# Interface mutations in an antibody Fv against a Levybacteria anticodon-binding domain

Target sequence: MIRLAQSRMRKLSDFKDLVIKSPSKELSAKDKEIALKLFNKLSKLEVKQWNEEKILQTLRDIKNNEGISMKDIYFVITGREQGLPLIETMVRIEGRENILKKLQERSS

Starting Fv sequence: VH: QVQLQQSGPELVKPGASVKISCKASGYTFEYSLMNWVKQRPGQGLEWIGRIDPLFGFTNYSEKFKGKATLTADKSSSTAYMHLSSLTSVDSAVYFCARYVFLVLGLKFDEYWGQGTSVTVSS VL: DILLTQSPAILSVSPGERVSLSCRASQSVGILIHWYQQRTNGSPRPLIKYTSRLASGIPSRFSGSGSGTDFTLNINSVESEDIADYFCQQDSILHSTFGAGTKLELK

Modelled complex:
Amino acid sequence: MIRLAQSRMRKLSDFKDLVIKSPSKELSAKDKEIALKLFNKLSKLEVKQWNEEKILQTLRDIKNNEGISMKDIYFVITGREQGLPLIETMVRIEGRENILKKLQERSS
Amino acid sequence: QVQLQQSGPELVKPGASVKISCKASGYTFEYSLMNWVKQRPGQGLEWIGRIDPLFGFTNYSEKFKGKATLTADKSSSTAYMHLSSLTSVDSAVYFCARYVFLVLGLKFDEYWGQGTSVTVSS
Amino acid sequence: DILLTQSPAILSVSPGERVSLSCRASQSVGILIHWYQQRTNGSPRPLIKYTSRLASGIPSRFSGSGSGTDFTLNINSVESEDIADYFCQQDSILHSTFGAGTKLELK
Repeated sequence: MIRLAQSRMRKLSDFKDLVIKSPSKELSAKDKEIALKLFNKLSKLEVKQWNEEKILQTLRDIKNNEGISMKDIYFVITGREQGLPLIETMVRIEGRENILKKLQERSS
Repeated sequence: QVQLQQSGPELVKPGASVKISCKASGYTFEYSLMNWVKQRPGQGLEWIGRIDPLFGFTNYSEKFKGKATLTADKSSSTAYMHLSSLTSVDSAVYFCARYVFLVLGLKFDEYWGQGTSVTVSS
Repeated sequence: DILLTQSPAILSVSPGERVSLSCRASQSVGILIHWYQQRTNGSPRPLIKYTSRLASGIPSRFSGSGSGTDFTLNINSVESEDIADYFCQQDSILHSTFGAGTKLELK
């Protein structure tokens, strides 16, 4: 019982490690600034607001109000230039706590 | 209730082009990637490529670069594949498939279209 | 590109037998292997995602295991409705490939 549950947990953790990685290149000062802006805006979403519609709208608002490209937002969040479905990654793969933790780390 | 409805069969001559559509319903089109897959009669599956409808990012199998072009129209929730310069080896059934990258919990929301037959004949 | 080798190409079984279908990758793919069933004239049907996670509506007689380069689809008691082609797919973030398939048939 316990070993089976632990095995399933290890496999899920292995999946996250394969999918969500640290950025493939060093973050620029601009990337770190973007991370801070994302953290400040997204941390204002409460747990029940951490859904696909609210997050997509929040990212679009950041793009429009701050003049930040969606490609830069994508890179700062996923550590990749493409390939992952951004919104699904934020909501269904990582979740609020992990995304906010990574953004805070990447802002320093 | 997720459905991927593909356009109907195509019978075309060598050298022509065709554009296959894949209309999504039952989910928000922009939240998932869309795969395209080829299957020749009596043969296995070949991955053609993938499109991110939110960003327009595409990735292609090397074999299909220059042959296939993937696009997406968010307003109509429709993915498209354009196949150019058709020859007999392009005769196949073509599938679109909603790619769900990860499912938290036990549910899987991957769905495949019914397939679109393309026949290239002289 | 990552090559997937499925074996055997054709497997003949009696109802009630336990079968194992092999999928081997030319390089490590972690757990990013999916399995599909395709009946004659049908669309591929997801069976297993990420090595071992059953898709919705798939009977518990199906299971998957493996990691790295060696992966297995098991059917613990074959039923006549399981007669189909079975494909494995590797799914790296930027690219994907399919194995050539295993045809499962009744003796």

The target is an aminoacyl-tRNA synthetase class I anticodon-binding domain-containing protein from Candidatus Levybacteria. The site includes helical residues such as Leu56, Arg60, Tyr74 and Arg92, and the loop around Gln82 to Pro85. All structures and outcomes here are computed, and none comes from an assay.

Binder residues are labelled VH or VL and numbered sequentially along each chain; unlabelled residues belong to the target. Each step mutates the reference, the best design so far, and is compared with it.

## Step 1: VH Asp109Trp and VL Leu94Arg

These mutations severely compromise predicted affinity. In the reference, VH Asp109 in CDR-H3 forms a salt bridge with Arg92, and VL Leu94 in CDR-L3 rests against Gln82. Tryptophan cannot keep that charge pairing, but the variant cannot be placed reliably, so the cause stays uncertain.

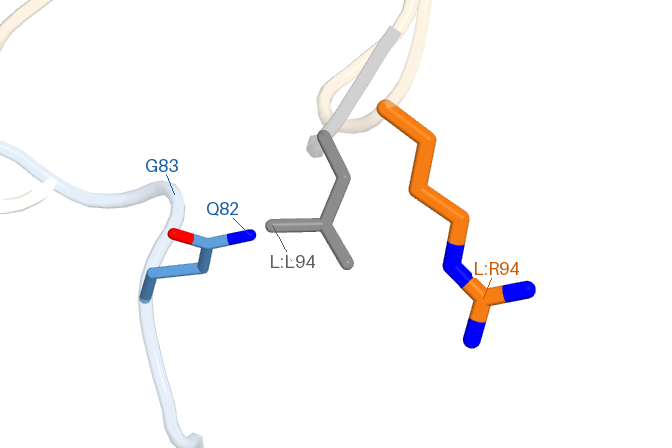
VL Leu94Arg near Gln82 and Gly83, with the old side chain gray, the new one orange and target residues blue. Here and below, any dashes link polar atoms that lie close in one sampled model; the text counts only contacts that most of the models share.

## Step 2: VH Tyr31Ile and VL Ser92Leu

With these mutations, the binder's hold is predicted to tighten greatly. VH Ile31 in CDR-H1 keeps the tyrosine's contacts with Glu52, Leu56 and Ile87, gives up a hydrogen bond to the Glu53 backbone and adds Glu88. The binder resettles, and VH Thr28 gains a hydrogen bond to Glu53. The compact side chain may allow a better fit, although VL position 92, with no lasting contact before or after, could contribute indirectly. Both mutations enter the reference.

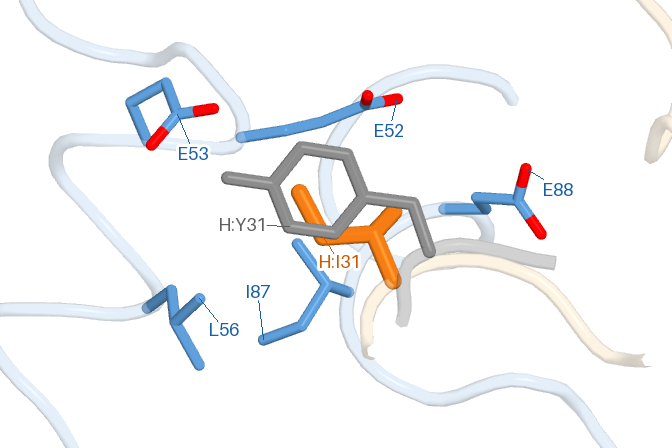
VH Tyr31Ile with Glu52, Glu53, Leu56, Ile87 and Glu88.

## Step 3: VH Thr28Ser and VH Ser32Leu

In this variant, modelled recognition is far poorer. VH Ser28 only grazes Glu53, where threonine made a hydrogen bond and packed closely. VH Leu32 meets Glu88 but cannot reproduce the serine's hydrogen bond, and the binder moves. Placing a nonpolar group against that carboxylate is a plausible cost.

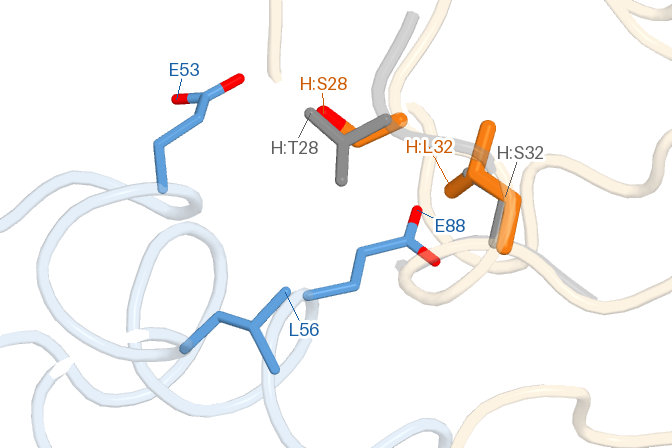
VH Thr28Ser and VH Ser32Leu with Glu53, Leu56 and Glu88.

## Step 4: VH Thr28Ile and VL Arg53Leu

This variant is predicted to bind more tightly than the reference. VH Ile28 lies against Glu53 without a hydrogen bond, suggesting that packing can suffice here. In CDR-L2, an arginine that brushed Phe15 becomes VL Leu53, which finds a hydrophobic partner in Met9. Either change could be responsible, and both are carried forward.

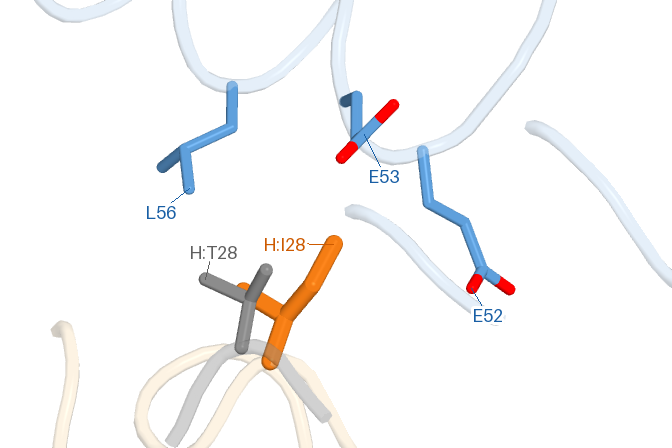
VH Thr28Ile with Glu52, Glu53 and Leu56.

## Step 5: VH Gly56Asp and VH Phe57Asn

These CDR-H2 mutations compromise predicted affinity. VH Phe57 spans Tyr74 and Gln82, whereas asparagine retains only Gln82. Losing the contact between aromatic rings is a likely cost. VH position 56 stays clear of the target, though replacing glycine may constrain the loop.

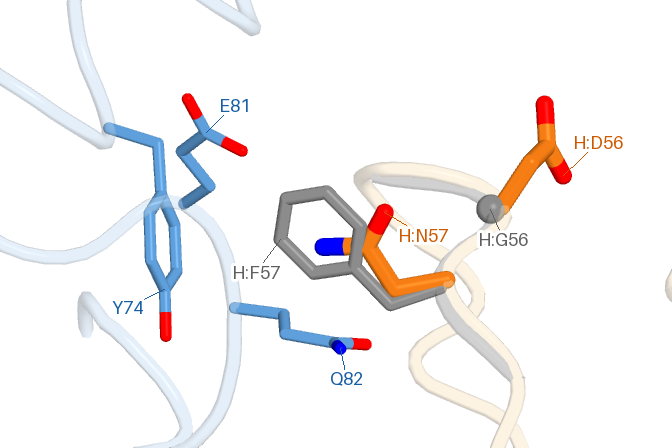
VH Phe57Asn and VH Gly56Asp with Tyr74, Glu81 and Gln82.

## Step 6: VH Phe57Asn and VH Val103Arg

With this pair, the binder's hold is expected to loosen sharply. VH Asn57 again loses Tyr74 and only skims Glu81 and Gln82. In CDR-H3, VH Arg103 presses against Arg92, which valine scarcely reached. Bringing positive charges together may add to the penalty.

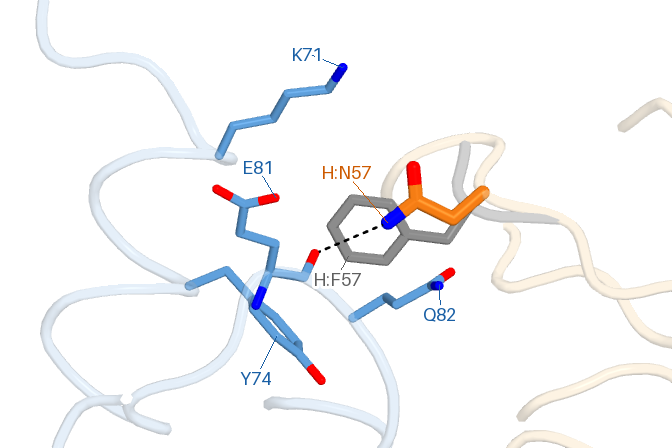
VH Phe57Asn with Lys71, Tyr74, Glu81 and Gln82.

## Step 7: VH Phe57Asn and VH Phe101Ile

Predicted recognition is much poorer in this variant. VH Asn57 keeps only a faint contact with Gln82. In CDR-H3, VH Ile101 retains Leu18, Pro85, Glu88 and Ile93 but loses Leu84 and Thr89, and its backbone hydrogen bond moves from Arg92 to Glu88. Both changes reduce packing, so either could contribute.

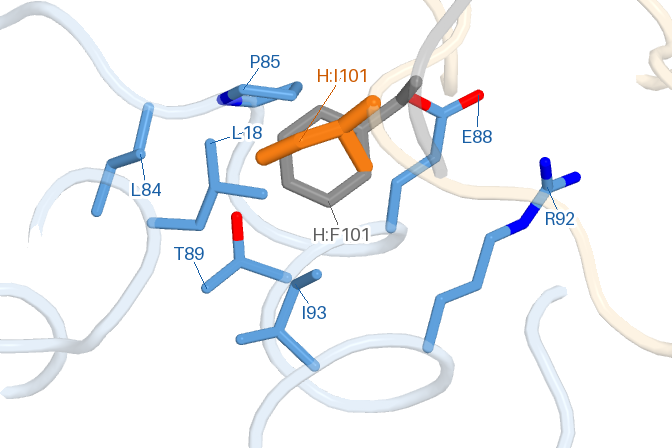
VH Phe101Ile with Leu18, Leu84, Pro85, Glu88, Thr89, Arg92 and Ile93.

## Step 8: VH Phe101Ile and VH Leu106Arg

This variant is computed to bind about as tightly as the reference, which is retained. VH Ile101 again loses Leu84 and Thr89 but still occupies the largely hydrophobic patch of Leu18, Pro85 and Ile93. VH position 106 has no persistent contact in either form. Isoleucine thus appears tolerable, pointing to VH Phe57Asn as the likelier liability in step 7.

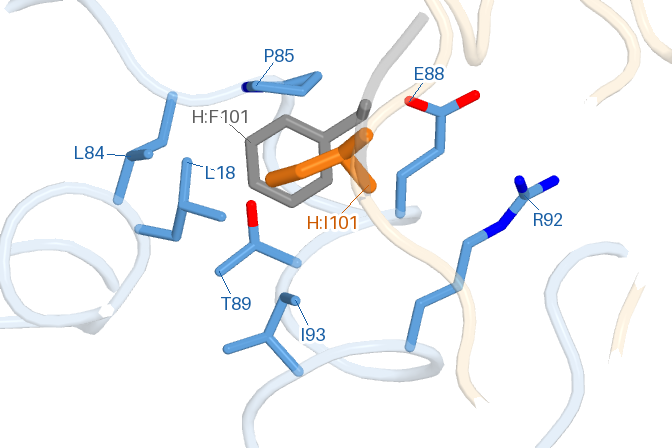
VH Phe101Ile with Leu18, Leu84, Pro85, Glu88, Thr89, Arg92 and Ile93.

## Step 9: VH Ser32Tyr and VH Leu33Met

These mutations reduce predicted affinity. VH Tyr32 trades the serine's hydrogen bond to Glu88 for bonds to Glu52 and Arg92, while VH Met33 keeps the leucine's contact with Pro85. The binder shifts, and VH Phe101 loses Thr89. The new bonds may not repay the cost of accommodating a large ring.

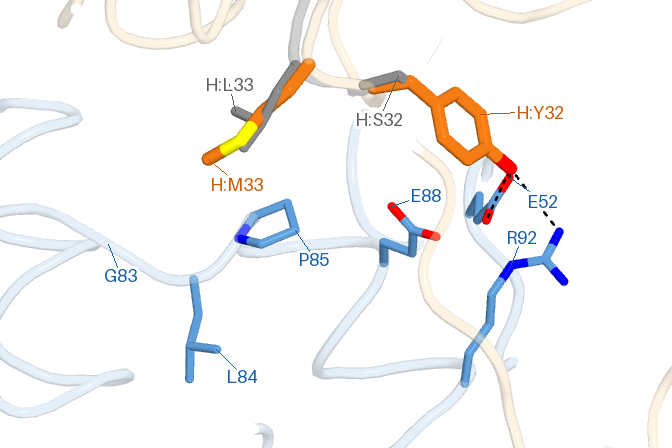
VH Ser32Tyr and VH Leu33Met with Glu52, Gly83, Leu84, Pro85, Glu88 and Arg92.

## Step 10: VH Glu30Met and VH Phe57Tyr

With these mutations, the modelled hold loosens greatly. VH Met30 in CDR-H1 touches Arg60 but forfeits the glutamate's salt bridge to it and the contact with Leu56. VH Tyr57 keeps Tyr74 and Gln82, adds Lys71 and hydrogen-bonds to the Glu81 backbone. The lost salt bridge is the more evident explanation, though it is not isolated.

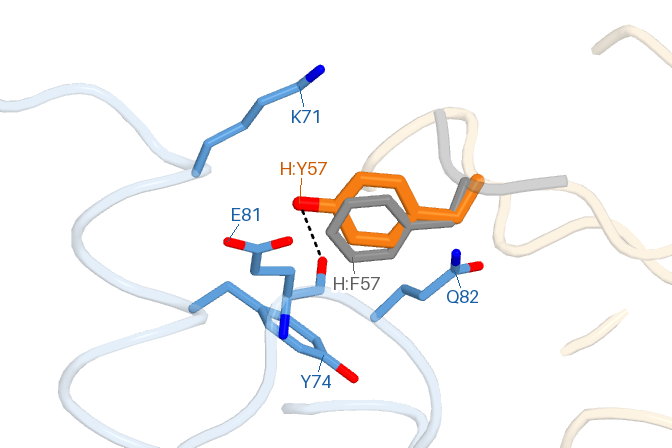
VH Phe57Tyr with Lys71, Tyr74, Glu81 and Gln82.

## Step 11: VH Phe55Tyr and VH Phe57Leu

In this variant, computed recognition is far poorer. VH Tyr55 in CDR-H2 keeps Met70 and Tyr74 but exchanges Leu86 for Lys71, and VH Leu57 loses Tyr74. Neighbouring VH Leu54 moves from Leu56 and Ile87 toward Leu86. The added hydroxyl and the missing ring may together unsettle this hydrophobic cluster.

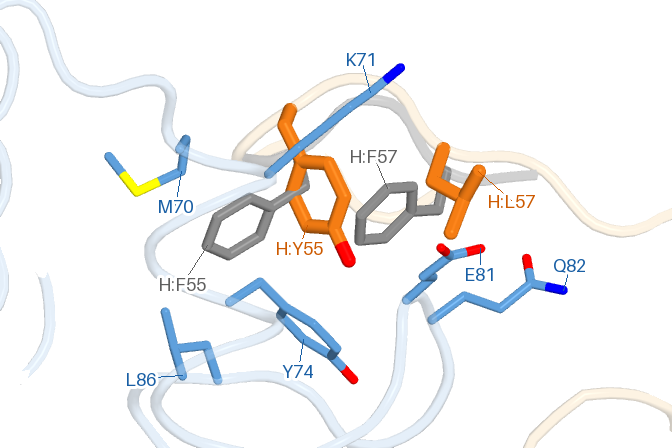
VH Phe55Tyr and VH Phe57Leu with Met70, Lys71, Tyr74, Glu81, Gln82 and Leu86.

## Step 12: VH Leu54Tyr and VH Arg98Ala

This variant is predicted to bind far less tightly than the reference. VH Leu54 normally sits among Leu56, Met70 and Ile87, and VH Arg98 in CDR-H3 forms a salt bridge with Glu88 despite lying near Arg92. Tyrosine may crowd the nonpolar patch and alanine cannot pair with Glu88, but no dependable model of the complex emerges to confirm either effect.

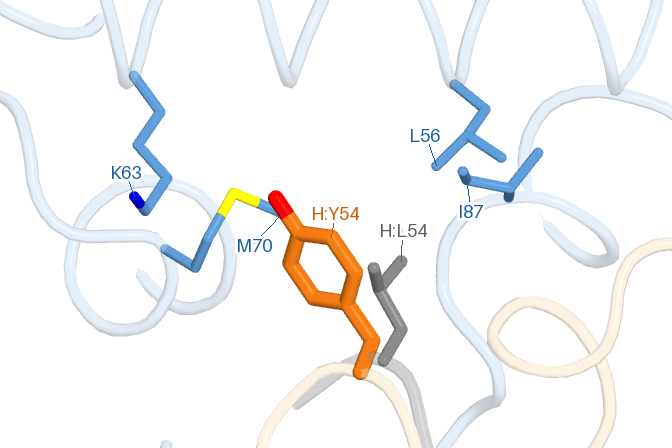
VH Leu54Tyr, with the variant superposed on the reference pose, beside Leu56, Lys63, Met70 and Ile87.

## Step 13: VH Leu104Thr and VH Gly105Leu

These CDR-H3 mutations largely spare predicted affinity, and the reference stands. VH Leu104 rests on Gln6 and VH Gly105 grazes it, whereas neither replacement engages the target consistently. The Gln6 contact therefore seems to contribute little.

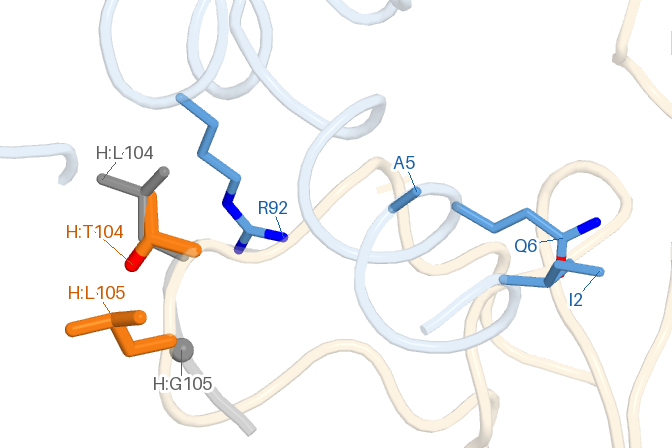
VH Leu104Thr and VH Gly105Leu with Ile2, Ala5, Gln6 and Arg92.

## Step 14: VH Leu54Phe and VL Leu32Asp

With this pair, the binder's hold is predicted to loosen. VH Phe54 keeps the leucine's partners and extends to Leu59 and Arg60. In CDR-L1, VL Asp32 abandons the leucine's contacts with Asp17 and Leu18. A carboxylate should suit that acidic and nonpolar surface poorly, although the larger ring at VH position 54 may also cost something.

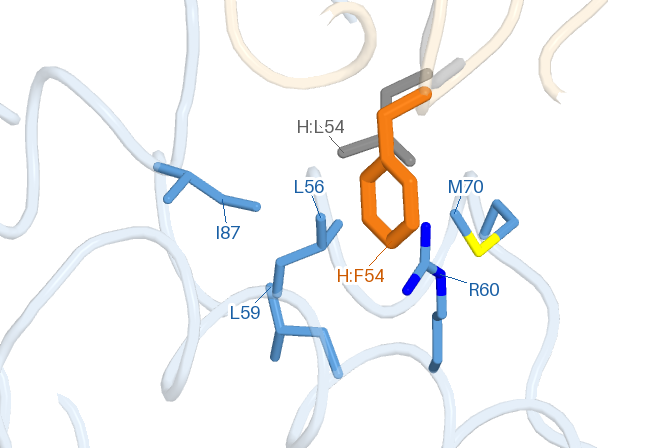
VH Leu54Phe with Leu56, Leu59, Arg60, Met70 and Ile87.

## Step 15: VH Ile31Glu and VL Gly30Asp

Modelled recognition is much poorer in this variant. VH Glu31 gains a salt bridge with Arg92 but sits close to negatively charged Glu52. The binder reorients, breaking the hydrogen bond from VH Ser32 to Glu88 and separating VH Phe101 from Pro85. VL Asp30 in CDR-L1 skims Asp14 and Phe15, where glycine skimmed Asp17. Repulsion at either acidic patch could explain the loss.

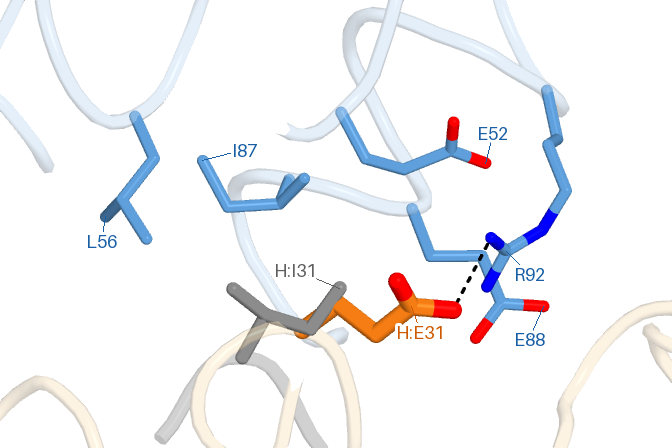
VH Ile31Glu with Glu52, Leu56, Ile87, Glu88 and Arg92.

## Step 16: VH Ser32Leu and VH Phe55Gly

This variant is expected to bind far less tightly than the reference. VH Leu32 again forfeits the hydrogen bond to Glu88, and the binder changes position. VH Gly55 leaves Tyr74 and Leu86 and hardly reaches Met70. Both a polar anchor and hydrophobic filling disappear, and each may matter.

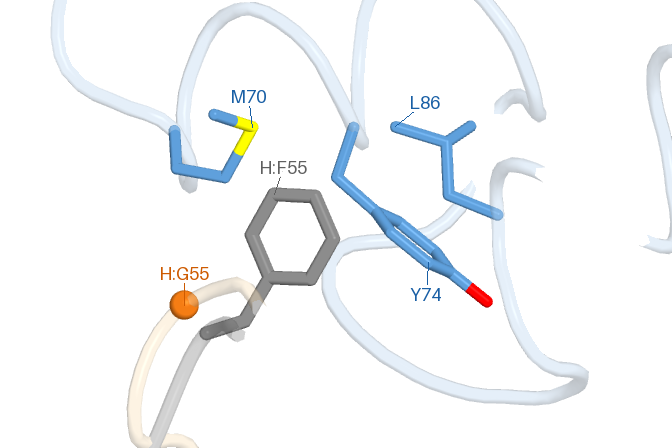
VH Phe55Gly with Met70, Tyr74 and Leu86.

## Step 17: VH Phe55Leu and VL Thr51Ser

These mutations leave predicted affinity about the same and are not adopted. VH Leu55 retains Met70 and Tyr74 while exchanging Leu86 for Lys71. Tyrosine made the same exchange in step 11, so that exchange alone is unlikely to explain the earlier loss. In CDR-L2, VL Ser51 brushes Arg10, as threonine did.

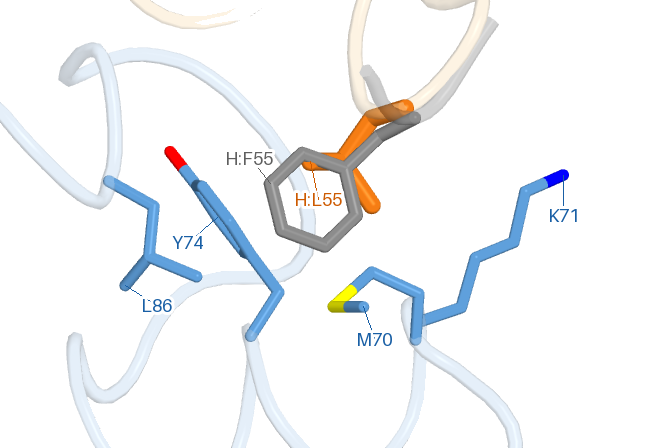
VH Phe55Leu with Met70, Lys71, Tyr74 and Leu86.

## Step 18: VH Ile28Thr and VH Leu104Pro

With these mutations, the computed hold loosens sharply. VH Thr28 makes only glancing contact with Glu53 and Leu56, and VH Pro104 leaves Gln6 to graze Arg8 and Lys11. VH Phe101 loses Thr89 and VH Leu102 loses Ile93. Since Gln6 appeared dispensable in step 13, proline may act by distorting CDR-H3, alongside weaker packing at VH position 28.

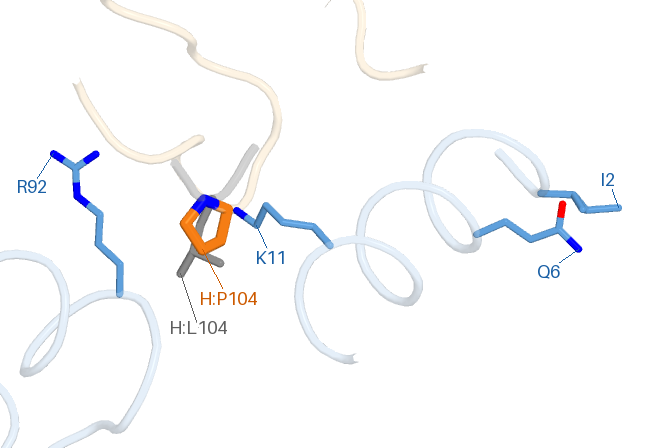
VH Leu104Pro with Ile2, Gln6, Lys11 and Arg92.

## Final design

The best design is the reference from step 4, carrying VH Thr28Ile, VH Tyr31Ile, VL Arg53Leu and VL Ser92Leu. It is predicted to bind far better than the start, with a confidently modelled interface.

Final Fv sequence: VH: QVQLQQSGPELVKPGASVKISCKASGYIFEISLMNWVKQRPGQGLEWIGRIDPLFGFTNYSEKFKGKATLTADKSSSTAYMHLSSLTSVDSAVYFCARYVFLVLGLKFDEYWGQGTSVTVSS VL: DILLTQSPAILSVSPGERVSLSCRASQSVGILIHWYQQRTNGSPRPLIKYTSLLASGIPSRFSGSGSGTDFTLNINSVESEDIADYFCQQDLILHSTFGAGTKLELK

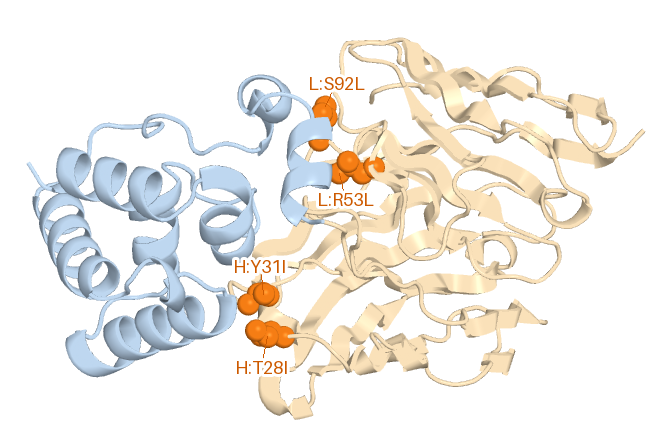
The final complex, with the target pale blue, the binder pale orange and side chains that differ from the start as orange spheres.

## What the target wants from a binder

Because mutations come in pairs, individual preferences remain inferences. The predictions favor a hydrophobic CDR-H2, with VH Leu54 against Leu56, Met70 and Ile87, phenylalanine or leucine at VH position 55, and VH Phe57 against Tyr74. Phenylalanine or isoleucine at VH position 101 covers Leu18, Pro85 and Ile93. Aliphatic side chains are favored at VH positions 28 and 31, beside Glu53 and Glu52, and at VL positions 32 and 53, beside Leu18 and Met9.

The favored polar anchors are VH Glu30 with Arg60, and VH Ser32 and VH Arg98 with Glu88. The predictions argue against removing them, adding acidic residues near Glu52, Asp14 or Asp17, or placing another arginine beside Arg92. They also disfavor bulk at VH position 32, glycine at VH position 55, loss of the ring at VH position 57 and proline at VH position 104.